How can an antibody grip a surface where charged and greasy side chains lie side by side? The site on this toxin from Paracoccaceae spans helices and a strand, mixing acids that are costly to strip of water with hydrophobic groups that favor burial.

Target: MPDLKLDILPQADADLEDIWLYTAHTWSIAQADHYILNLHRSFEMLCDMPTIARERPEITPPVRVHPSGRHYVIFRVTGETLTVLRVIHNRRSWQALLGEK

Starting antibody Fv: VH: EVQLQESGPSLVKPSQTLSLTCSVTGDSVDRGKSSWIRKFPGNKLEYMGYIYLLDIKYYHPSLKSRISITRDTSKNQYYLQLNSVTTEDTATYYCARGSLEYWGQGTSVTVSS VL: DIVLTQSPATLSVTPGDSVSLSCRASQSISNNLHWYQQKSHESPRLLIKYASTLESGIPSRFSGSGSGTDFTLSINSVETEDFGMYFCQQSLTNLYTFGGGTKLEIK

This is the structural model for those sequences.
Amino acid sequence: MPDLKLDILPQADADLEDIWLYTAHTWSIAQADHYILNLHRSFEMLCDMPTIARERPEITPPVRVHPSGRHYVIFRVTGETLTVLRVIHNRRSWQALLGEK
Amino acid sequence: EVQLQESGPSLVKPSQTLSLTCSVTGDSVDRGKSSWIRKFPGNKLEYMGYIYLLDIKYYHPSLKSRISITRDTSKNQYYLQLNSVTTEDTATYYCARGSLEYWGQGTSVTVSS
Amino acid sequence: DIVLTQSPATLSVTPGDSVSLSCRASQSISNNLHWYQQKSHESPRLLIKYASTLESGIPSRFSGSGSGTDFTLSINSVETEDFGMYFCQQSLTNLYTFGGGTKLEIK
């Protein structure tokens, strides 16, 4: 059972929608649904064990990064909440994307 | 292609529970975010919350103690329940999907004795 | 809460005029700002997403600009169908907030 409450930011939801659309167009709706569900299963696992992903000080405030499938899950933990900030393809530089802020 | 339609009572008495239904066609309620928004007299819009995959939910902090958003995937519907209403809950209620790109027509609800 | 302040509250114009509507955020929201039109007896209609991206099916006379705290919706050569309310909405966090609106009216 998860110990943290899951919060998915609107930017992360936009990322998930893009992933779903790409996957559905490239393979199938069934594969897209399955892939998105697996990403959400990773979110639940991270809520149980958030420290499996160390804090990355390259970003201020620090983020945590966890690979899931072909993507990185970028998140923070504040209090009793795990917040998913972004879900980006693992061939992209998450440091560059987040550092542009 | 995505269409949303709100239904429910237009008049509710104070202290009662407001219950609304959003019927969805052209998409599955299980796939994306399903939101409720209300517009008060005077054109002020307030985001109320959503339900999402795996029953992940978000509620406006001021409503958290009395709001419930649920769905029924077999009917492709999702629901708003707002308990203990007052006259300040008088508004037009909208359902919306995704990143708020699809909206229903809205349903006017008056809370009055 | 992130407060969005729209100005002016009312804008009276003649069809054919070009106008700009302002939305200012109480803190930086990057490009997480969206514009809606709402005509009488209708639901809101998404016009612009992420500050500057025109939604499919929206006429090209609409455009958006800005980043951070200051955002602008521009309408080039207002048409009679454009009169109504315009709202900005921010999506930086799940606590979405809306501006108070600008009423675009004839004359």

Binder residues are marked HC (heavy chain) or LC (light chain) and numbered sequentially along each chain; unmarked residues are the target's. All structures and binding effects here come from a model, with no experiment behind them. Each variant is compared with the reference, the best design so far.

If HC isoleucine 56 is changed to glutamate, would you predict a stronger or weaker binder?

Result: Stronger, by prediction, and it becomes the reference. Both side chains pack on Leu6, so the contacts change elsewhere. HC Tyr52 gains packing and a hydrogen bond with Asp13, and HC Leu54 reaches Arg41, while LC Asn32 loses its hydrogen bond to Gln11. The benefit may lie in how the CDR-H2 loop settles.

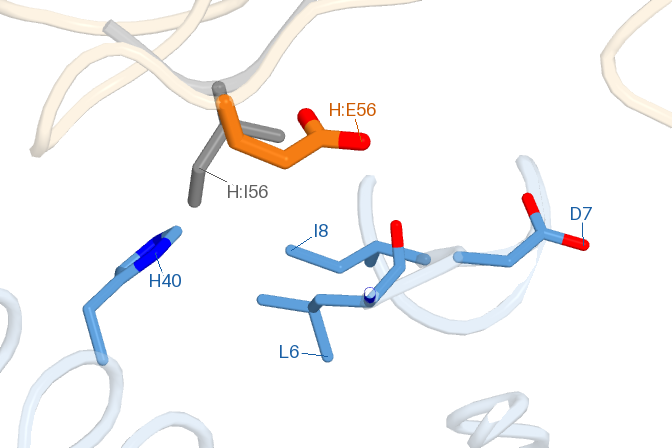
HC isoleucine 56 to glutamate beside Leu6 and His40, with the old side chain gray, the new one orange and target residues blue. Each close-up shows one of several predicted models, with close polar atoms joined by dashes; the text follows the consensus of the predictions, so the two can differ.

Changing HC glutamate 56 to tryptophan and HC serine 99 to lysine would impair recognition. True?

Result: True, recognition is predicted to suffer greatly. HC Glu56 rests on Leu6 and HC Ser99 grazes Asp13 and Glu17, but the variant has no reliable docking arrangement. Either larger side chain could be responsible.

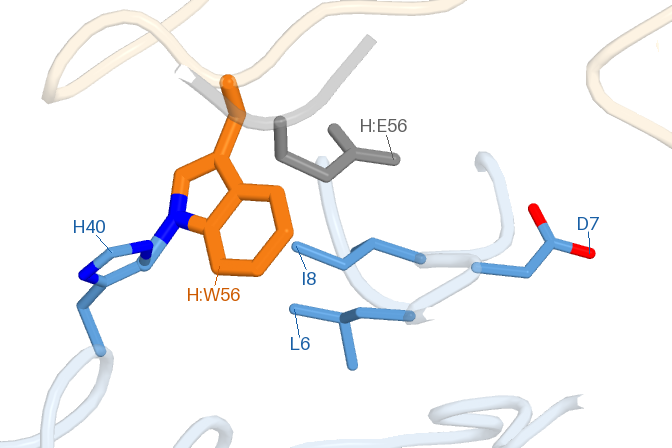
HC glutamate 56 to tryptophan, near Leu6 and His40.

How would you categorise HC leucine 54 to arginine with HC serine 99 to tyrosine: affinity-enhancing, affinity-reducing or affinity-neutral?

Result: Strongly affinity-reducing in the model, which cannot place the variant with confidence. HC Leu54 lies against Leu37, His40, Arg41 and Glu44. An arginine there might be repelled by Arg41, but the tyrosine could equally be at fault.

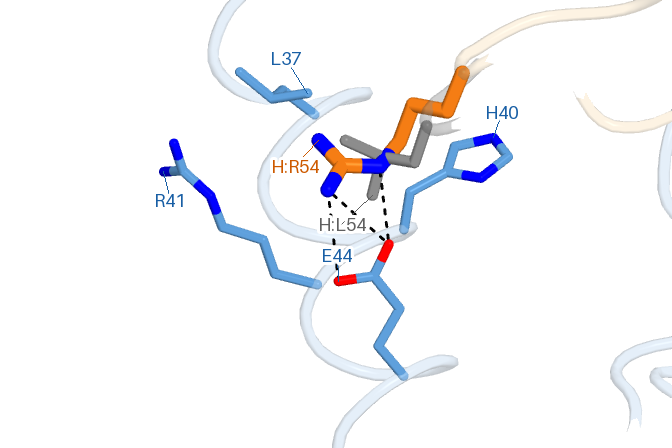
HC leucine 54 to arginine, with Leu37, His40, Arg41 and Glu44.

Would LC tyrosine 50 to leucine give a stronger or weaker binder?

Result: Much weaker, the model predicts, with no dependable binding geometry. This CDR-L2 tyrosine only brushes Ala14, too little contact to explain the loss.

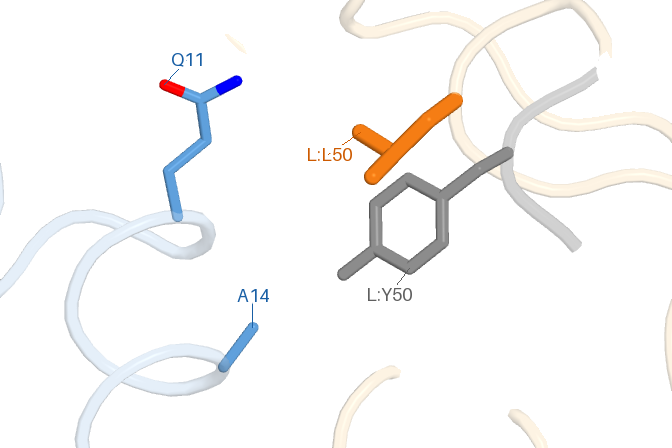
LC tyrosine 50 to leucine, near Gln11 and Ala14.

Is it true that HC leucine 53 to isoleucine would impair recognition?

Result: True, predicted recognition declines. Isoleucine keeps the His40 contact and adds Leu37, but HC Tyr52 lets go of Asp13 and HC Leu54 of Arg41. Branching next to the backbone may nudge these CDR-H2 neighbors out of place.

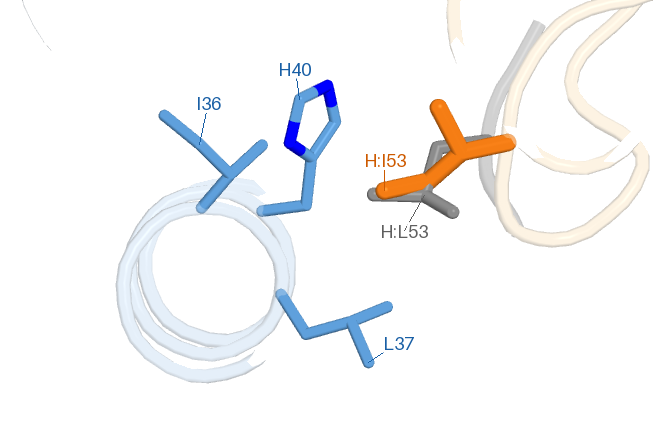
HC leucine 53 to isoleucine, facing Ile36, Leu37 and His40.

Does LC asparagine 32 to histidine enhance affinity, reduce it or leave it alone?

Result: It sharply reduces predicted affinity. In the reference, this CDR-L1 asparagine barely reaches Gln11; with histidine, the complex is too uncertain to read. The ring may be too bulky, though the contacts do not establish that.

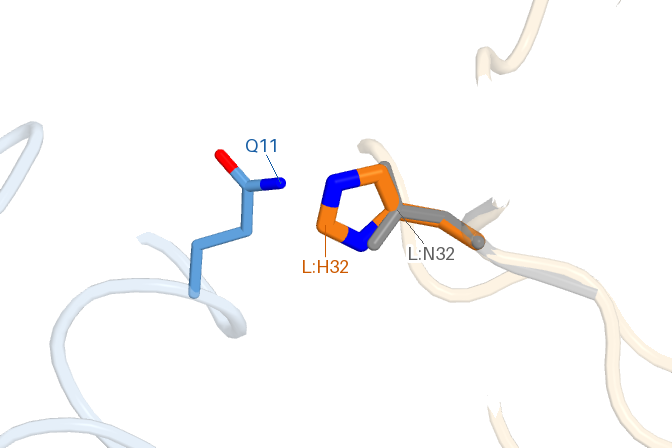
LC asparagine 32 to histidine beside Gln11, overlaid on the reference pose.

With HC glycine 98 changed to arginine, do you expect stronger or weaker binding?

Result: Stronger in the prediction, making this the new reference. Like glycine, the arginine only skims Glu17, and the one new interaction is an unfavorable approach of HC Glu56 to Glu44. A positive charge in CDR-H3 may suit the acidic surface nearby, but no salt bridge appears to account for the gain.

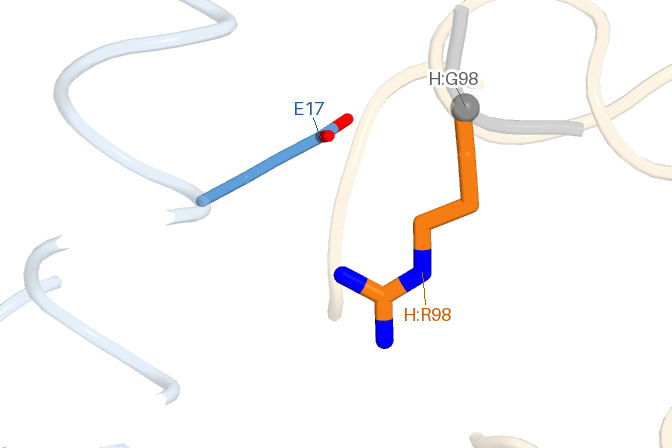
HC glycine 98 to arginine, near Glu17.

LC serine 91 to threonine would impair recognition: true or false?

Result: True, modelled recognition worsens. Both residues pack on Pro10, so the contacts offer no explanation. Perhaps this CDR-L3 position has little room for an extra methyl group.

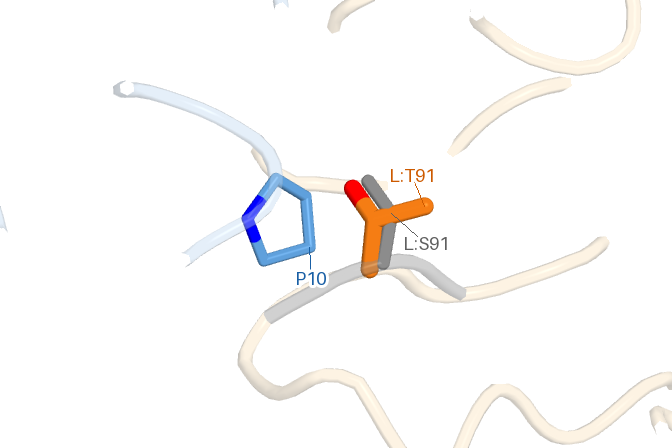
LC serine 91 to threonine, against Pro10.

Are LC serine 91 to glutamine and LC asparagine 94 to tyrosine together affinity-enhancing, affinity-reducing or neutral?

Result: Heavily affinity-reducing, as computed, and no trustworthy complex emerges. Both original residues pack on Pro10, and LC Asn94 hydrogen-bonds to Asp7 and the Ile8 backbone. Tyrosine probably cannot reproduce the amide's bonds, and glutamine may crowd the proline; their effects cannot be separated.

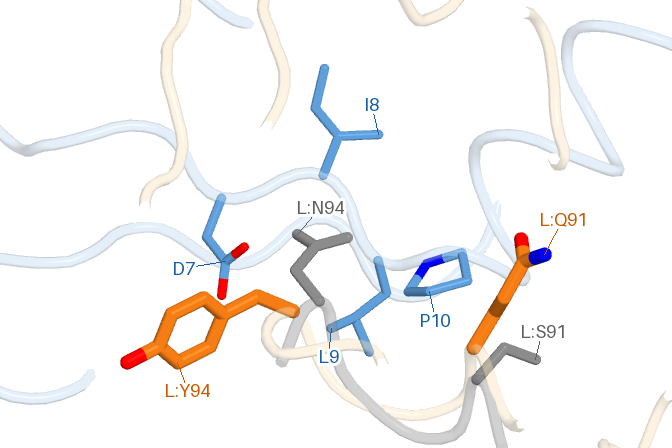
LC serine 91 to glutamine and LC asparagine 94 to tyrosine beside Asp7, Ile8 and Pro10, overlaid on the reference pose.

If HC glutamate 56 returns to isoleucine and LC tyrosine 96 becomes isoleucine, is the binder stronger or weaker?

Result: Weaker, by prediction. HC Ile56 keeps Leu6 and removes the repulsion with Glu44, but gives up the packing and hydrogen bond that glutamate makes with His40 in this reference. LC Ile96 loses tyrosine's hold on Pro10. HC Tyr52 also trades Asp13 and Leu16 for a hydrogen bond to His40. Both substitutions may contribute.

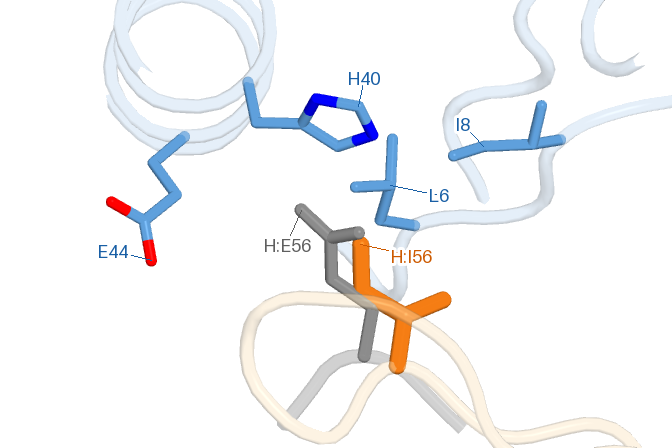
HC glutamate 56 to isoleucine, with Leu6, His40 and Glu44.

HC tyrosine 52 to glutamine would impair recognition. Is that so?

Result: Not so; predicted recognition improves, and the substitution is carried forward. Glutamine gives up the ring's packing on Ile8, Asp13 and Leu16, yet still hydrogen-bonds to Asp13 and rests on His40. HC Lys33 exchanges a hydrogen bond to the Ile8 backbone for a salt bridge with Asp13. The slimmer amide may leave room for that charge pair.

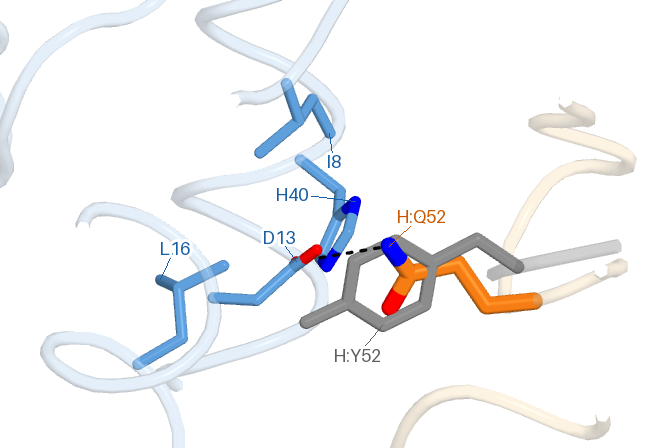
HC tyrosine 52 to glutamine, among Ile8, Asp13, Leu16 and His40.

Where does HC serine 99 to valine belong: affinity-enhancing, affinity-reducing or affinity-neutral?

Result: Markedly affinity-reducing in the model. Serine lightly touches Glu17, whereas valine makes no lasting contact. HC Arg31 abandons Asp33 and joins HC Arg98 in forming salt bridges with Glu17, and the repulsion between HC Glu101 and Glu17 disappears. These apparent gains do not rescue the variant, suggesting that a small, polar residue matters here.

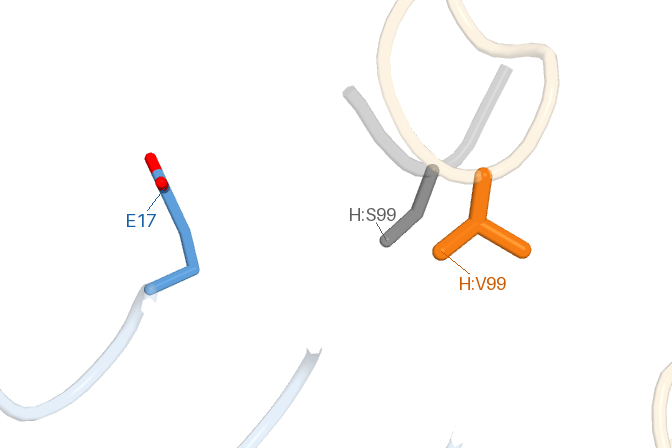
HC serine 99 to valine, near Glu17.

Would you call the binder stronger or weaker after HC tyrosine 50 to isoleucine?

Result: Far weaker, as predicted by the model. Tyrosine just reaches Ile8 and Asp13, and isoleucine holds no steady contact. So small a change at the interface explains little; the ring may support neighboring binder residues.

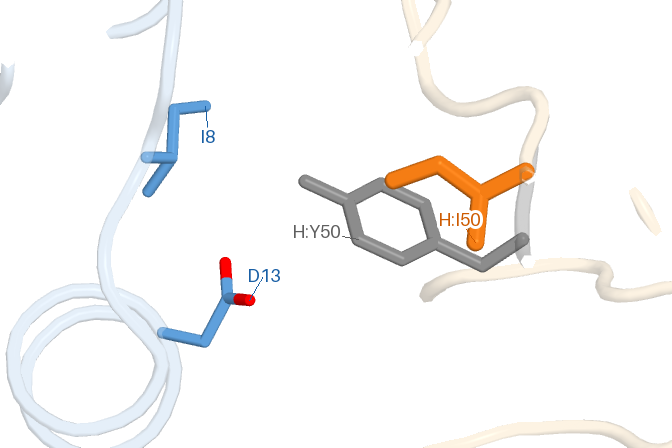
HC tyrosine 50 to isoleucine, near Ile8 and Asp13.

True or false: HC leucine 53 to phenylalanine would impair recognition?

Result: True, and severely so in the prediction. Leucine now packs on Ile36, Leu37 and His40, while phenylalanine misses Ile36. HC Leu54 loses Arg41 and HC Glu56 loses Leu6, although HC Arg98 gains a salt bridge with Glu17. The rigid ring seems to fit this helix face poorly.

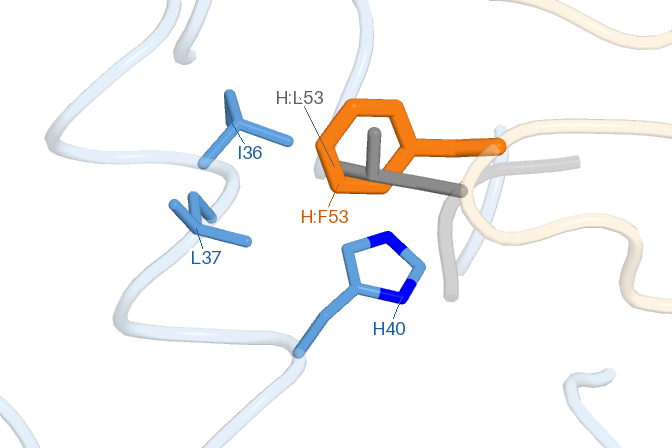
HC leucine 53 to phenylalanine, facing Ile36, Leu37 and His40.

Would you class HC leucine 53 to methionine with HC arginine 98 to tryptophan as affinity-enhancing, affinity-reducing or neutral?

Result: Affinity-enhancing by computation, so both enter the reference. Flexible methionine keeps all three of leucine's partners. Tryptophan packs on Glu17 and Trp20, where arginine only grazed Glu17, and HC Gln52 adds a hydrogen bond to His40. The broad ring plausibly buries more surface, but neither substitution is tested alone.

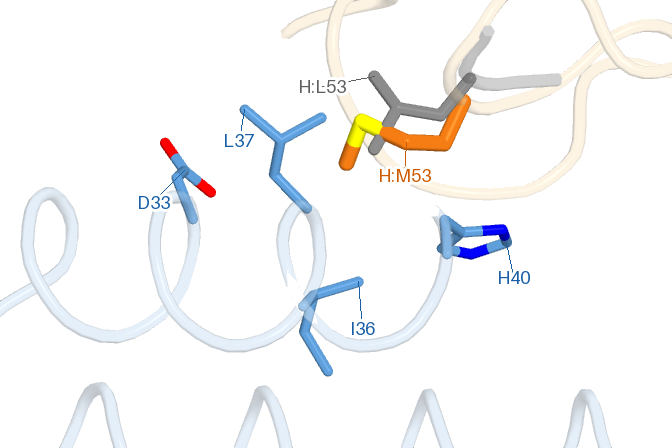
HC leucine 53 to methionine, with Asp33, Ile36, Leu37 and His40.

Do HC arginine 31 to aspartate and LC serine 91 to asparagine make a stronger or weaker binder?

Result: A much weaker one is predicted, with no convincing placement on the toxin. HC Arg31 in CDR-H1 packs on Trp20 and pairs with Asp33, which an aspartate would likely repel. Asparagine may also crowd Pro10, so either could explain the loss.

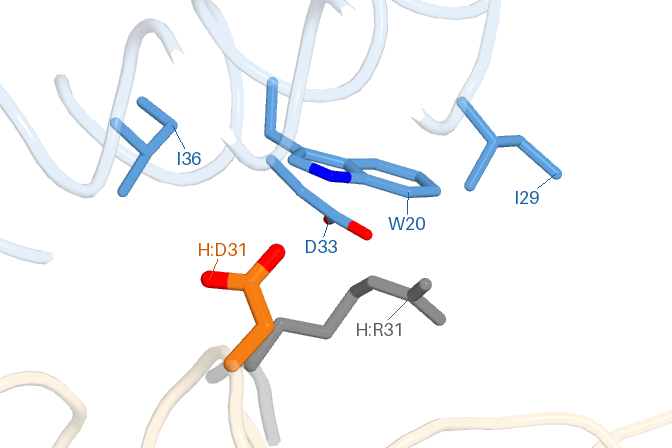
HC arginine 31 to aspartate near Trp20 and Asp33, overlaid on the reference pose.

The best design overall carries HC Gln52, HC Met53, HC Glu56 and HC Trp98. It is predicted to bind far better than the start, with a confidently modelled interface.

Final design: VH: EVQLQESGPSLVKPSQTLSLTCSVTGDSVDRGKSSWIRKFPGNKLEYMGYIQMLDEKYYHPSLKSRISITRDTSKNQYYLQLNSVTTEDTATYYCARWSLEYWGQGTSVTVSS VL: DIVLTQSPATLSVTPGDSVSLSCRASQSISNNLHWYQQKSHESPRLLIKYASTLESGIPSRFSGSGSGTDFTLSINSVETEDFGMYFCQQSLTNLYTFGGGTKLEIK

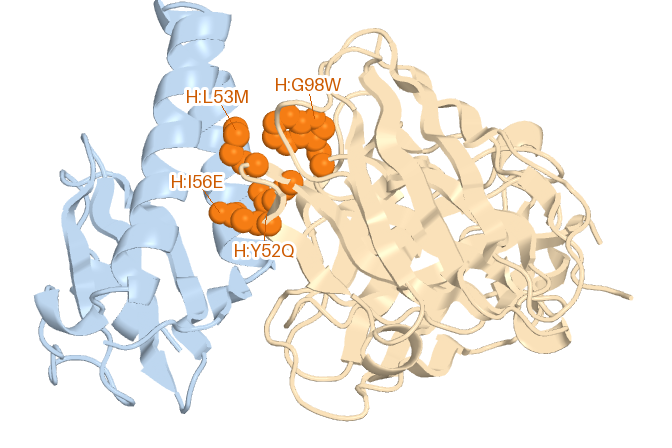
The final complex, with the target pale blue, the binder pale orange and side chains that differ from the start as orange spheres.

What does this target want? Along the helix bearing Ile36, Leu37 and His40, the predictions favor nonaromatic hydrophobic side chains, HC Met53 and HC Leu54, flanked by hydrogen-bonding partners for His40, HC Gln52 and HC Glu56. They favor positive charges facing the aspartates, HC Lys33 at Asp13 and HC Arg31 at Asp33, and accommodate a large aromatic, HC Trp98, against Glu17 and Trp20. LC Ser91, LC Asn94 and LC Tyr96 enclose Pro10, with the asparagine's amide also bonding to the adjoining strand.

The predictions discourage enlarging HC Ser99 or LC Ser91, and placing isoleucine or phenylalanine at HC position 53. They also warn against treating light contact as freedom to substitute: HC Tyr50, LC Tyr50 and LC Asn32 touch little of the toxin, yet the replacement tried at each carries a large predicted cost.